Interviewer: The target is NusG, a transcription antitermination factor from Chitinophaga, possibly just one domain of it, and the binder is a nanobody.

Target sequence: MSALITGWYVIYTRPRHEKKVAIQLSDANIAYFLPTTRTLRIWKDRKKYVDTPLFPSYVFIYLEDMETYYSVLTLDGVLYYVRAGKEVVKVNENVIHNICLVMKEVNDTDIEVSDDYFLPGKQVMIKDGVLCGLIGEVVEVKGEQKILIRVNMLRKNILITLSCEYLSAIAT

Starting nanobody: QVQLVESGGGLVQAEGSLRLSCLVSGDIIGFFAIGWYRQAPGKQREFVARINQDGRINYADSVRGRFTISKDNSKKTLYLQMGSLQPEDTAVYYCRLFSVRSYWGQGTQVTVSS

Here is the predicted structure of the unmutated complex.
Amino acid sequence: MSALITGWYVIYTRPRHEKKVAIQLSDANIAYFLPTTRTLRIWKDRKKYVDTPLFPSYVFIYLEDMETYYSVLTLDGVLYYVRAGKEVVKVNENVIHNICLVMKEVNDTDIEVSDDYFLPGKQVMIKDGVLCGLIGEVVEVKGEQKILIRVNMLRKNILITLSCEYLSAIAT
Amino acid sequence: QVQLVESGGGLVQAEGSLRLSCLVSGDIIGFFAIGWYRQAPGKQREFVARINQDGRINYADSVRGRFTISKDNSKKTLYLQMGSLQPEDTAVYYCRLFSVRSYWGQGTQVTVSS
């Protein structure tokens, strides 16, 4: 039995089972992180804001031992751990940090997630302001500058629309 | 640097009550879950209560109905209200924050006399 490296991991769930899986993780005393955005949904006769997973079918979980690792696979709606090749991927702290900062400081309307391919852009770290410490790449999408945050383990990218206030903090 | 400082521990008689506090300070980038753990002498550290990112609260079966976890975001403080205390609740109580990594406080001693 290999020793588990303590930290954040990602599981893939059945579609629309993210919250159901989170409840089971909670009941099993396993710490989880399910990043969401507020999305306006229009039912036929009402409007409602709902928290929609930023990465559909993905849930971040904090693992401390192999017993917990195997127990998660028995939960209803859990399909597998995200891997890179044969190895289950421990989430890099920089990835967690960037997601946290975006979720805390960026308006939901300025966030989008894309699985499109992007050529490498100039890598930057924001030195000042509310996004201080954010690491990403400056890219241009349809004539607008954006900050690209790659979440390669999920084959996803977070794109942040820059405003004038954020532009003054970007290092070149 | 994230720091967690527990307080409010002490000696109390069985059936008594205590309120623990955990002050969270430093540059908090993200807040996924925060909770209480405890370690009795000679035993492994065990889960007590947690507030998850989505606001869902979980309790260990041994404390459900007796302990109440809460937080005050304006004061950056996590609380554990402990009621109907028993000698088995004697332990060092630790605050734990899940962020980019897991952070622990130094602990506060709770001793319940029979």

Where does it sit?

Designer: On a site formed by the target's helical residues around Ser26 and from Glu93 to Lys104, strand residues Trp8 and Tyr62, and loop residues Asn29 to Phe33 and Glu64. Numbering is sequential along each chain, not by an antibody scheme. All structures and binding effects here are model predictions, not experimental findings.

Interviewer: The starting nanobody is the running best. What does Gln53→Tyr + Ser102→Asp do to it?

Designer: It is expected to hurt badly. Gln53 in CDR2 rests on the target's Phe33, and Ser102 in CDR3 on its Tyr62. With added bulk at one and charge at the other, the nanobody has no reliable placement.

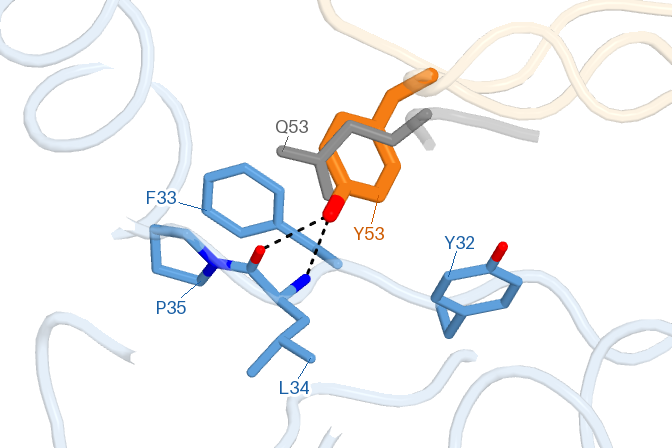
Gln53→Tyr near target Tyr32 and Phe33, with the old side chain gray, the new one orange and target residues blue. Throughout, dashed lines are the polar contacts of just the one model drawn; some don't hold up in repeat predictions, and the text doesn't count them.

Interviewer: How about Phe32→Trp + Arg56→Pro?

Designer: Computed binding goes down sharply, and no convincing complex forms. Phe32 in CDR1 fills a hydrophobic patch of target Trp8, Phe33, Ile96 and Cys100. Tryptophan may be too large there, or proline may distort CDR2, where Arg56 only grazes the target.

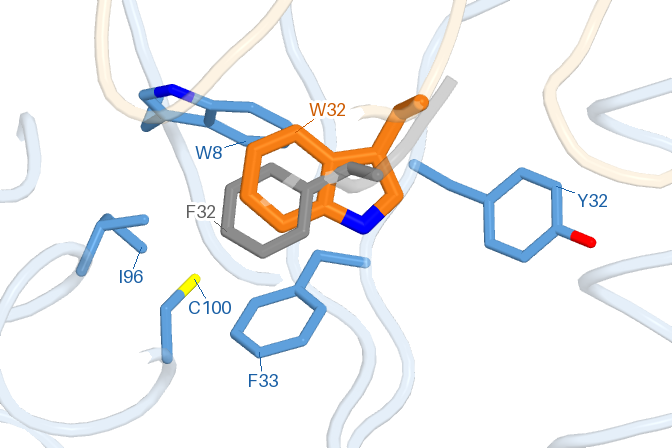
Phe32→Trp among target Trp8, Phe33, Ile96 and Cys100.

Interviewer: And Ile29→Arg + Arg50→Lys?

Designer: The modelled interaction gets much weaker, with the docking uncertain. CDR1's Ile29 lies against target His97 and Leu101, where a charge may fit poorly. CDR2's Arg50 hydrogen-bonds to the backbone of target Asn29, which the shorter lysine might not reach.

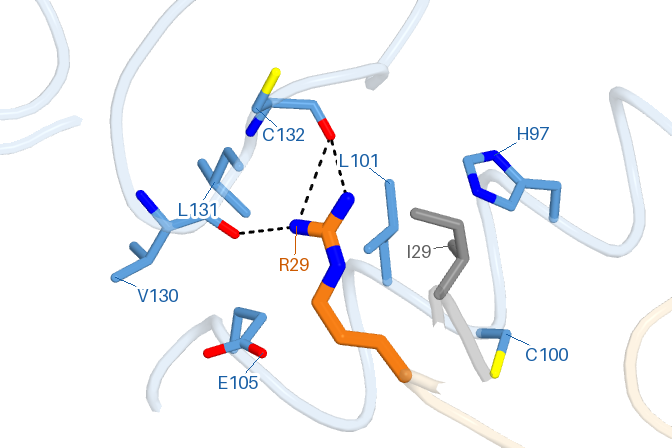
Ile29→Arg near target His97, Cys100 and Leu101.

Interviewer: What comes of Asn52→Leu + Ser99→His?

Designer: A far poorer predicted binder, without a dependable pose. Leucine cannot make the hydrogen bond from CDR2's Asn52 to target Ser26. In CDR3, Ser99 has a backbone hydrogen bond with target Trp8, which a bulky ring could disturb.

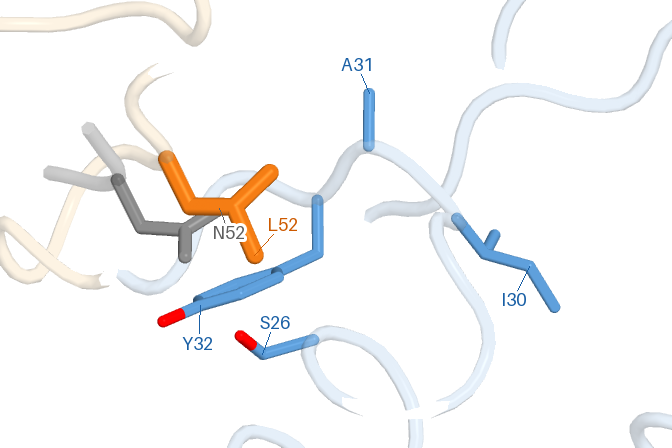
Asn52→Leu near target Ser26 and Tyr32.

Interviewer: Take Arg56→Asn + Arg101→Asn.

Designer: The modelled interface deteriorates severely and has no clear arrangement. Arg56 contributes little contact, but CDR3's Arg101 forms a salt bridge with target Glu93. Neutral asparagine cannot replace that, a plausible cause, though the substitutions are not separated.

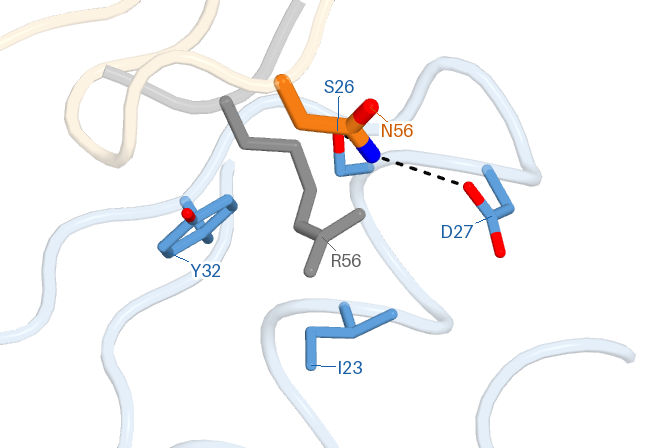
Arg56→Asn near target Ile23, Ser26 and Asp27.

Interviewer: What about Phe32→Leu + Phe98→Val?

Designer: Computed binding drops steeply. CDR3's Phe98 covers target Ala31 and Tyr62, while Phe32 occupies the hydrophobic patch. Shrinking both may leave too little packing, and the nanobody finds no trustworthy position.

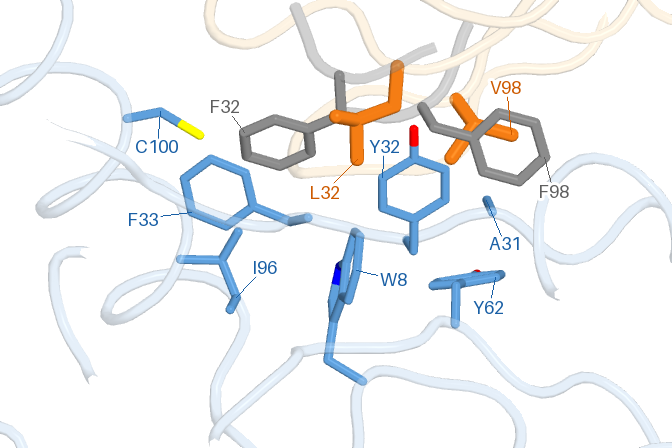
Phe32→Leu + Phe98→Val near target Trp8, Phe33 and Tyr62.

Interviewer: And Phe32→Tyr + Phe98→Leu?

Designer: That pair is expected to hurt greatly, leaving the pose unresolved. Tyrosine brings a hydroxyl to a mostly nonpolar patch, and leucine removes the ring beside target Tyr62. Either could be responsible.

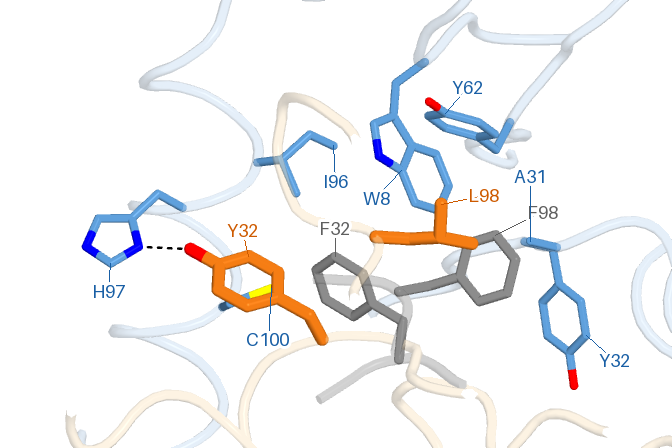
Phe32→Tyr + Phe98→Leu near target Trp8, Tyr62 and Ile96.

Interviewer: How does Ile34→Met + Asn52→His fare?

Designer: The modelled interface improves greatly, and this becomes the running best. Asn52 hydrogen-bonded to target Ser26 and touched Tyr32. His52 packs against target Ser26 and Asn29, hydrogen-bonding to the former's backbone and to the latter, so a polar ring seems to suit this spot. The binder's Phe31 also reaches target Phe33 and Met103, although Asn58 loses some contact with target Ser26. Residue 34 in CDR1 has no steady target contact before or after, but it could help indirectly, so the credit stays with the pair.

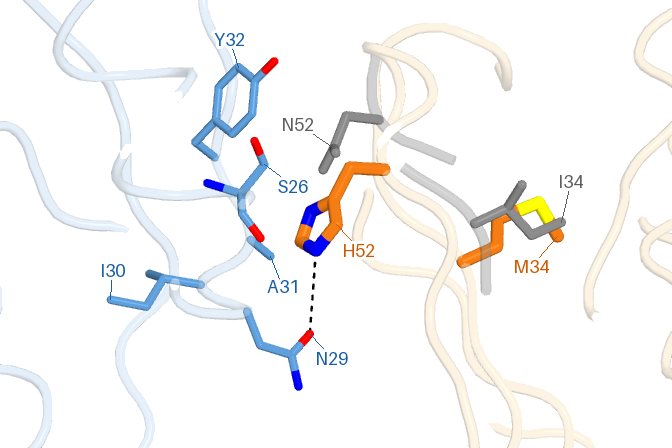
Asn52→His + Ile34→Met, shown with target Ser26, Asn29 and Tyr32.

Interviewer: With those carried forward, what does Arg50→Ile + Val100→Asn do?

Designer: The modelled interaction gets weaker. Isoleucine gives up Arg50's hydrogen bonds and packing with target Asn29. CDR3's Val100 touched target Glu93 and His97, whereas the more polar asparagine keeps only Glu93. The neighbouring Arg101 also loses its salt bridge.

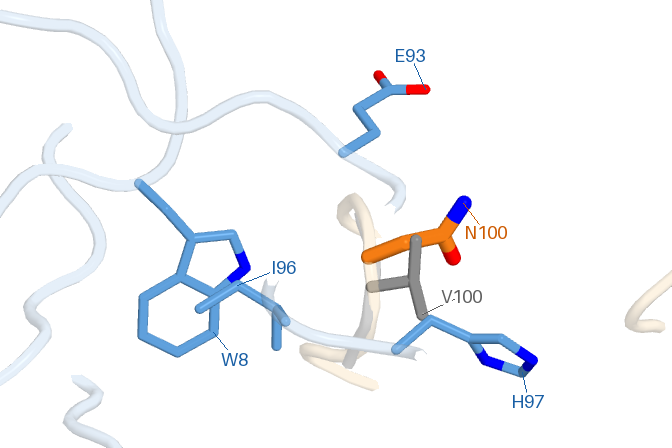
Val100→Asn near target Glu93, Ile96 and His97.

Interviewer: And Arg50→Val + His52→Ser?

Designer: This is a much poorer predicted binder, with no credible docking. Both original side chains hydrogen-bond to and pack against target Asn29. The short replacements probably leave that loop unsupported.

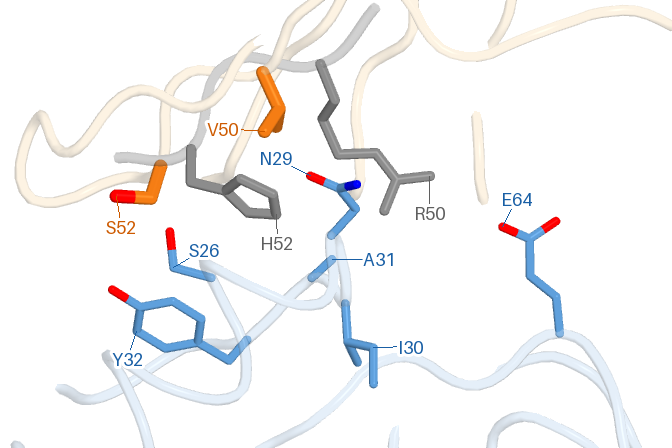
His52→Ser + Arg50→Val near target Ser26 and Asn29.

Interviewer: What happens with Arg96→Asn + Ser99→Ala?

Designer: Computed binding falls a long way, and the placement becomes doubtful. CDR3's Arg96 forms a salt bridge with target Glu64, which asparagine cannot do. Alanine could in principle keep Ser99's backbone bond to target Trp8, so I suspect the lost charge, without proof.

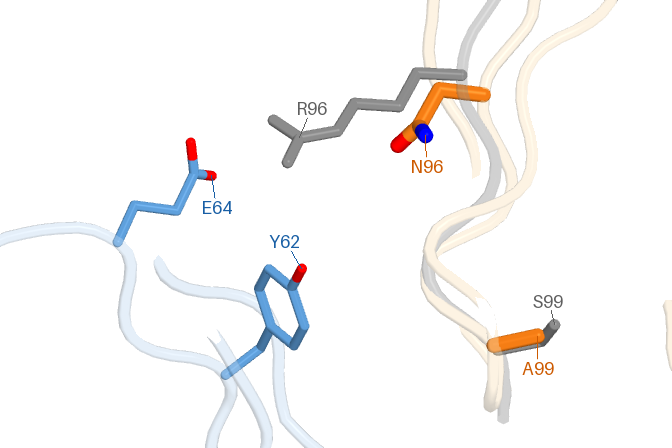
Ser99→Ala + Arg96→Asn near target Tyr62 and Glu64.

Interviewer: How about Phe32→Ala + Arg56→Ile?

Designer: The modelled interface deteriorates. Alanine still touches target Trp8 and Phe33 but no longer Ile96 or Cys100, presumably underfilling the patch. In the running best, Arg56 lies against target Ile23 and Ser26 and forms a salt bridge with Asp27. Isoleucine only skims that helix.

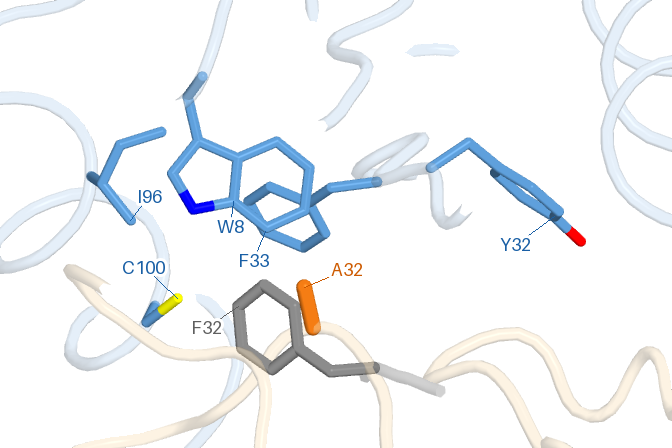
Phe32→Ala among target Trp8, Phe33, Ile96 and Cys100.

Interviewer: And Phe98→Met + Arg101→Asn?

Designer: They are expected to hurt a great deal, and no reliable complex emerges. A flexible chain replaces the ring on target Ala31 and Tyr62, and the charge facing target Glu93 disappears. Both steps containing Arg101→Asn fare badly, though neither isolates it.

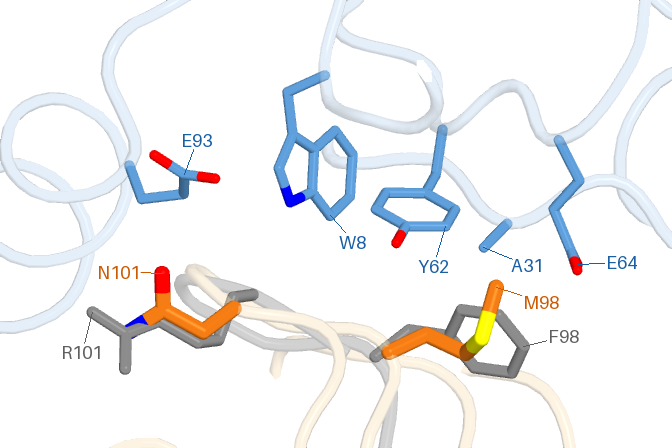
Phe98→Met + Arg101→Asn near target Ala31, Tyr62 and Glu93.

Interviewer: What does Asp54→Glu + Arg96→Lys give?

Designer: A much weaker modelled interaction, although both charges are preserved. Glu54 in CDR2 keeps the aspartate's hydrogen bonds to target Ser26 and Tyr32. Lys96, however, contacts target Tyr62 instead of pairing with Glu64, and His52 loses its bond to target Asn29. Arginine's reach and forked tip may matter as well as its charge.

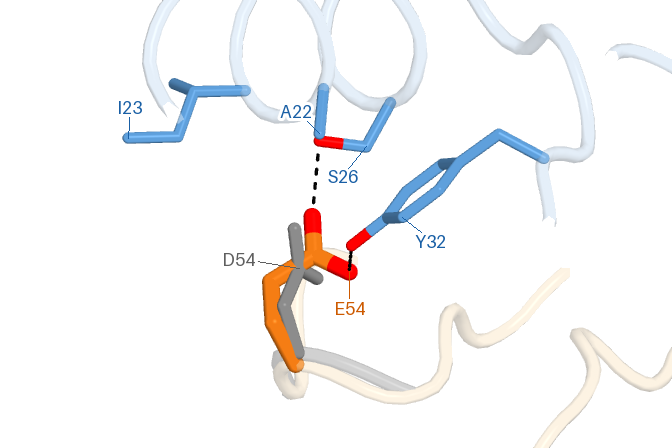
Asp54→Glu near target Ser26 and Tyr32.

Interviewer: How does Phe32→Leu + Phe98→Tyr compare?

Designer: Computed binding goes up, making this the running best. Leu32 keeps target Trp8, Phe33 and Cys100 but lets go of Ile96. Tyr98 retains target Ala31 and Tyr62 and adds Trp8. CDR1's contacts shift too: Ile29 gains target His97, Cys100 and Leu101, while Phe31 loses its partners. Leu32 fared badly alongside Val98, so keeping a ring at 98 may be important, although that earlier step also lacked Met34 and His52.

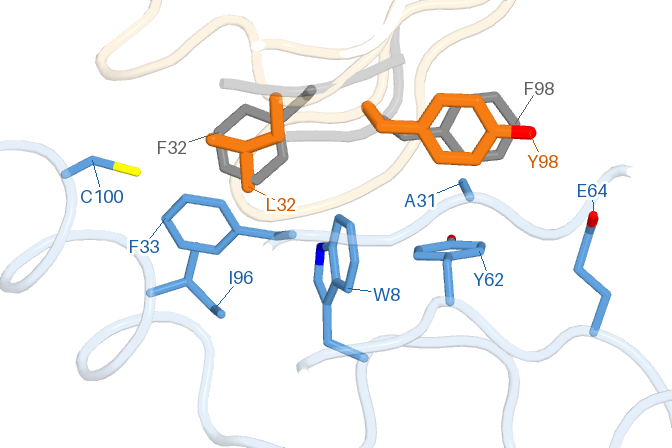
Phe32→Leu + Phe98→Tyr near target Trp8, Phe33, Tyr62 and Cys100.

Interviewer: From that design, what about Asp54→Ala + Ser99→Asp?

Designer: The modelled interface deteriorates sharply. Alanine loses Asp54's hydrogen bond and packing with target Tyr32. Asp99 only brushes target Trp8 and Ile96, without the backbone bond, perhaps because a charge is unwelcome beside them. His52 also loses target Ala31 and Tyr32, which it contacts in the running best.

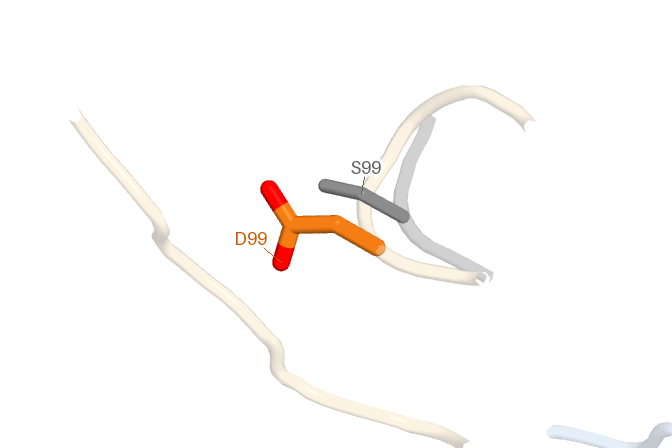
Ser99→Asp, with no target residue close enough to be drawn.

Interviewer: And Arg96→His + Tyr98→Phe?

Designer: The result is a far poorer predicted binder with no settled pose. Histidine is short and mostly neutral, an unlikely substitute in the salt bridge to target Glu64. Phenylalanine at 98 works in earlier designs, which points toward position 96, though those designs lack Leu32.

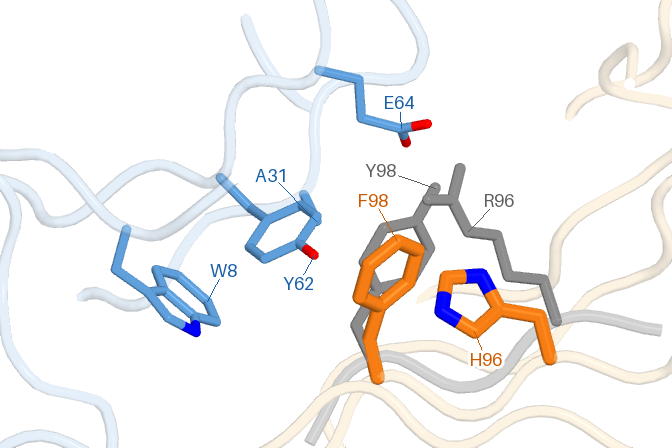
Tyr98→Phe + Arg96→His near target Trp8, Tyr62 and Glu64.

Interviewer: What does Leu32→Met + Arg50→Asp do?

Designer: Computed binding goes down heavily. Methionine keeps target Trp8 and Phe33 but misses Cys100. Short, negative Asp50 hardly reaches target Asn29, losing arginine's bond to that backbone and its packing on Ala31. His52 again slips off target Ala31 and Tyr32.

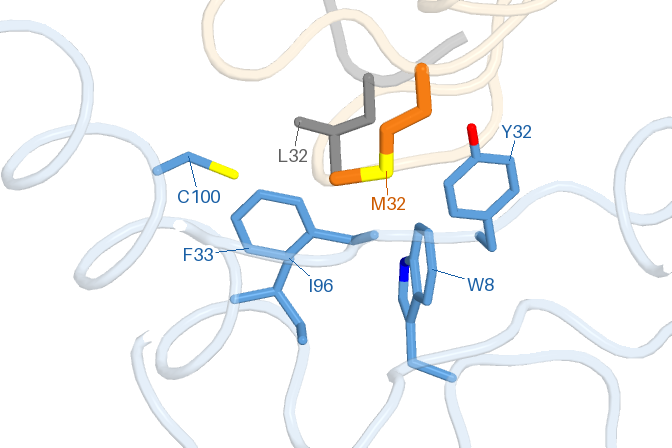
Leu32→Met among target Trp8, Phe33 and Cys100.

Interviewer: Which design comes out best overall?

Designer: The one carrying Phe32→Leu + Ile34→Met + Asn52→His + Phe98→Tyr. It is a far better predicted binder than the start, with a confidently modelled interface.

Final sequence: QVQLVESGGGLVQAEGSLRLSCLVSGDIIGFLAMGWYRQAPGKQREFVARIHQDGRINYADSVRGRFTISKDNSKKTLYLQMGSLQPEDTAVYYCRLYSVRSYWGQGTQVTVSS

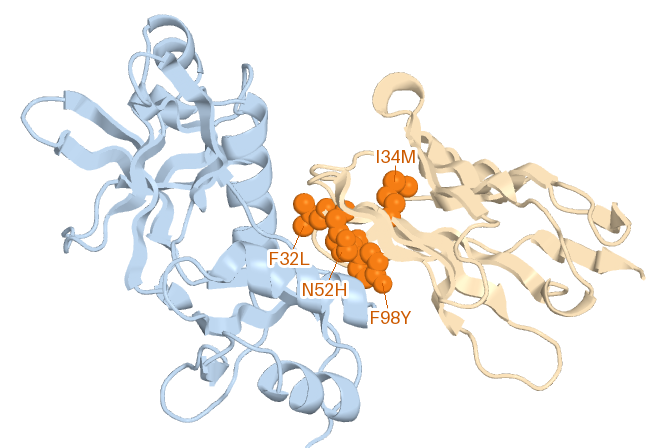
The whole final complex, with the target pale blue, the binder pale orange and the side chains that differ from the start as orange spheres.

Interviewer: So what does this target want from a binder?

Designer: The predictions favor hydrophobic packing flanked by specific polar contacts. On the binder, that means leucine or phenylalanine at 32 for the target's Trp8, Phe33 and Cys100, with Ile29 against the adjacent helix. Position 98 suits an aromatic ring over target Ala31 and Tyr62, with tyrosine in the best design. Arg50, His52 and Asp54 hold the target's stretch from Asn29 to Tyr32, with Met34 accompanying His52. Arg96 and Arg101 pair with target Glu64 and Glu93, and Ser99 sets its backbone against target Trp8.

The predictions disfavor replacing arginine at 50, 96 or 101, even with lysine at the first two. They also argue against losing the ring at 98, putting very small or very bulky residues at 32, and adding charge at 29 or 99. Every substitution comes paired with another, so these preferences for single positions remain inferences.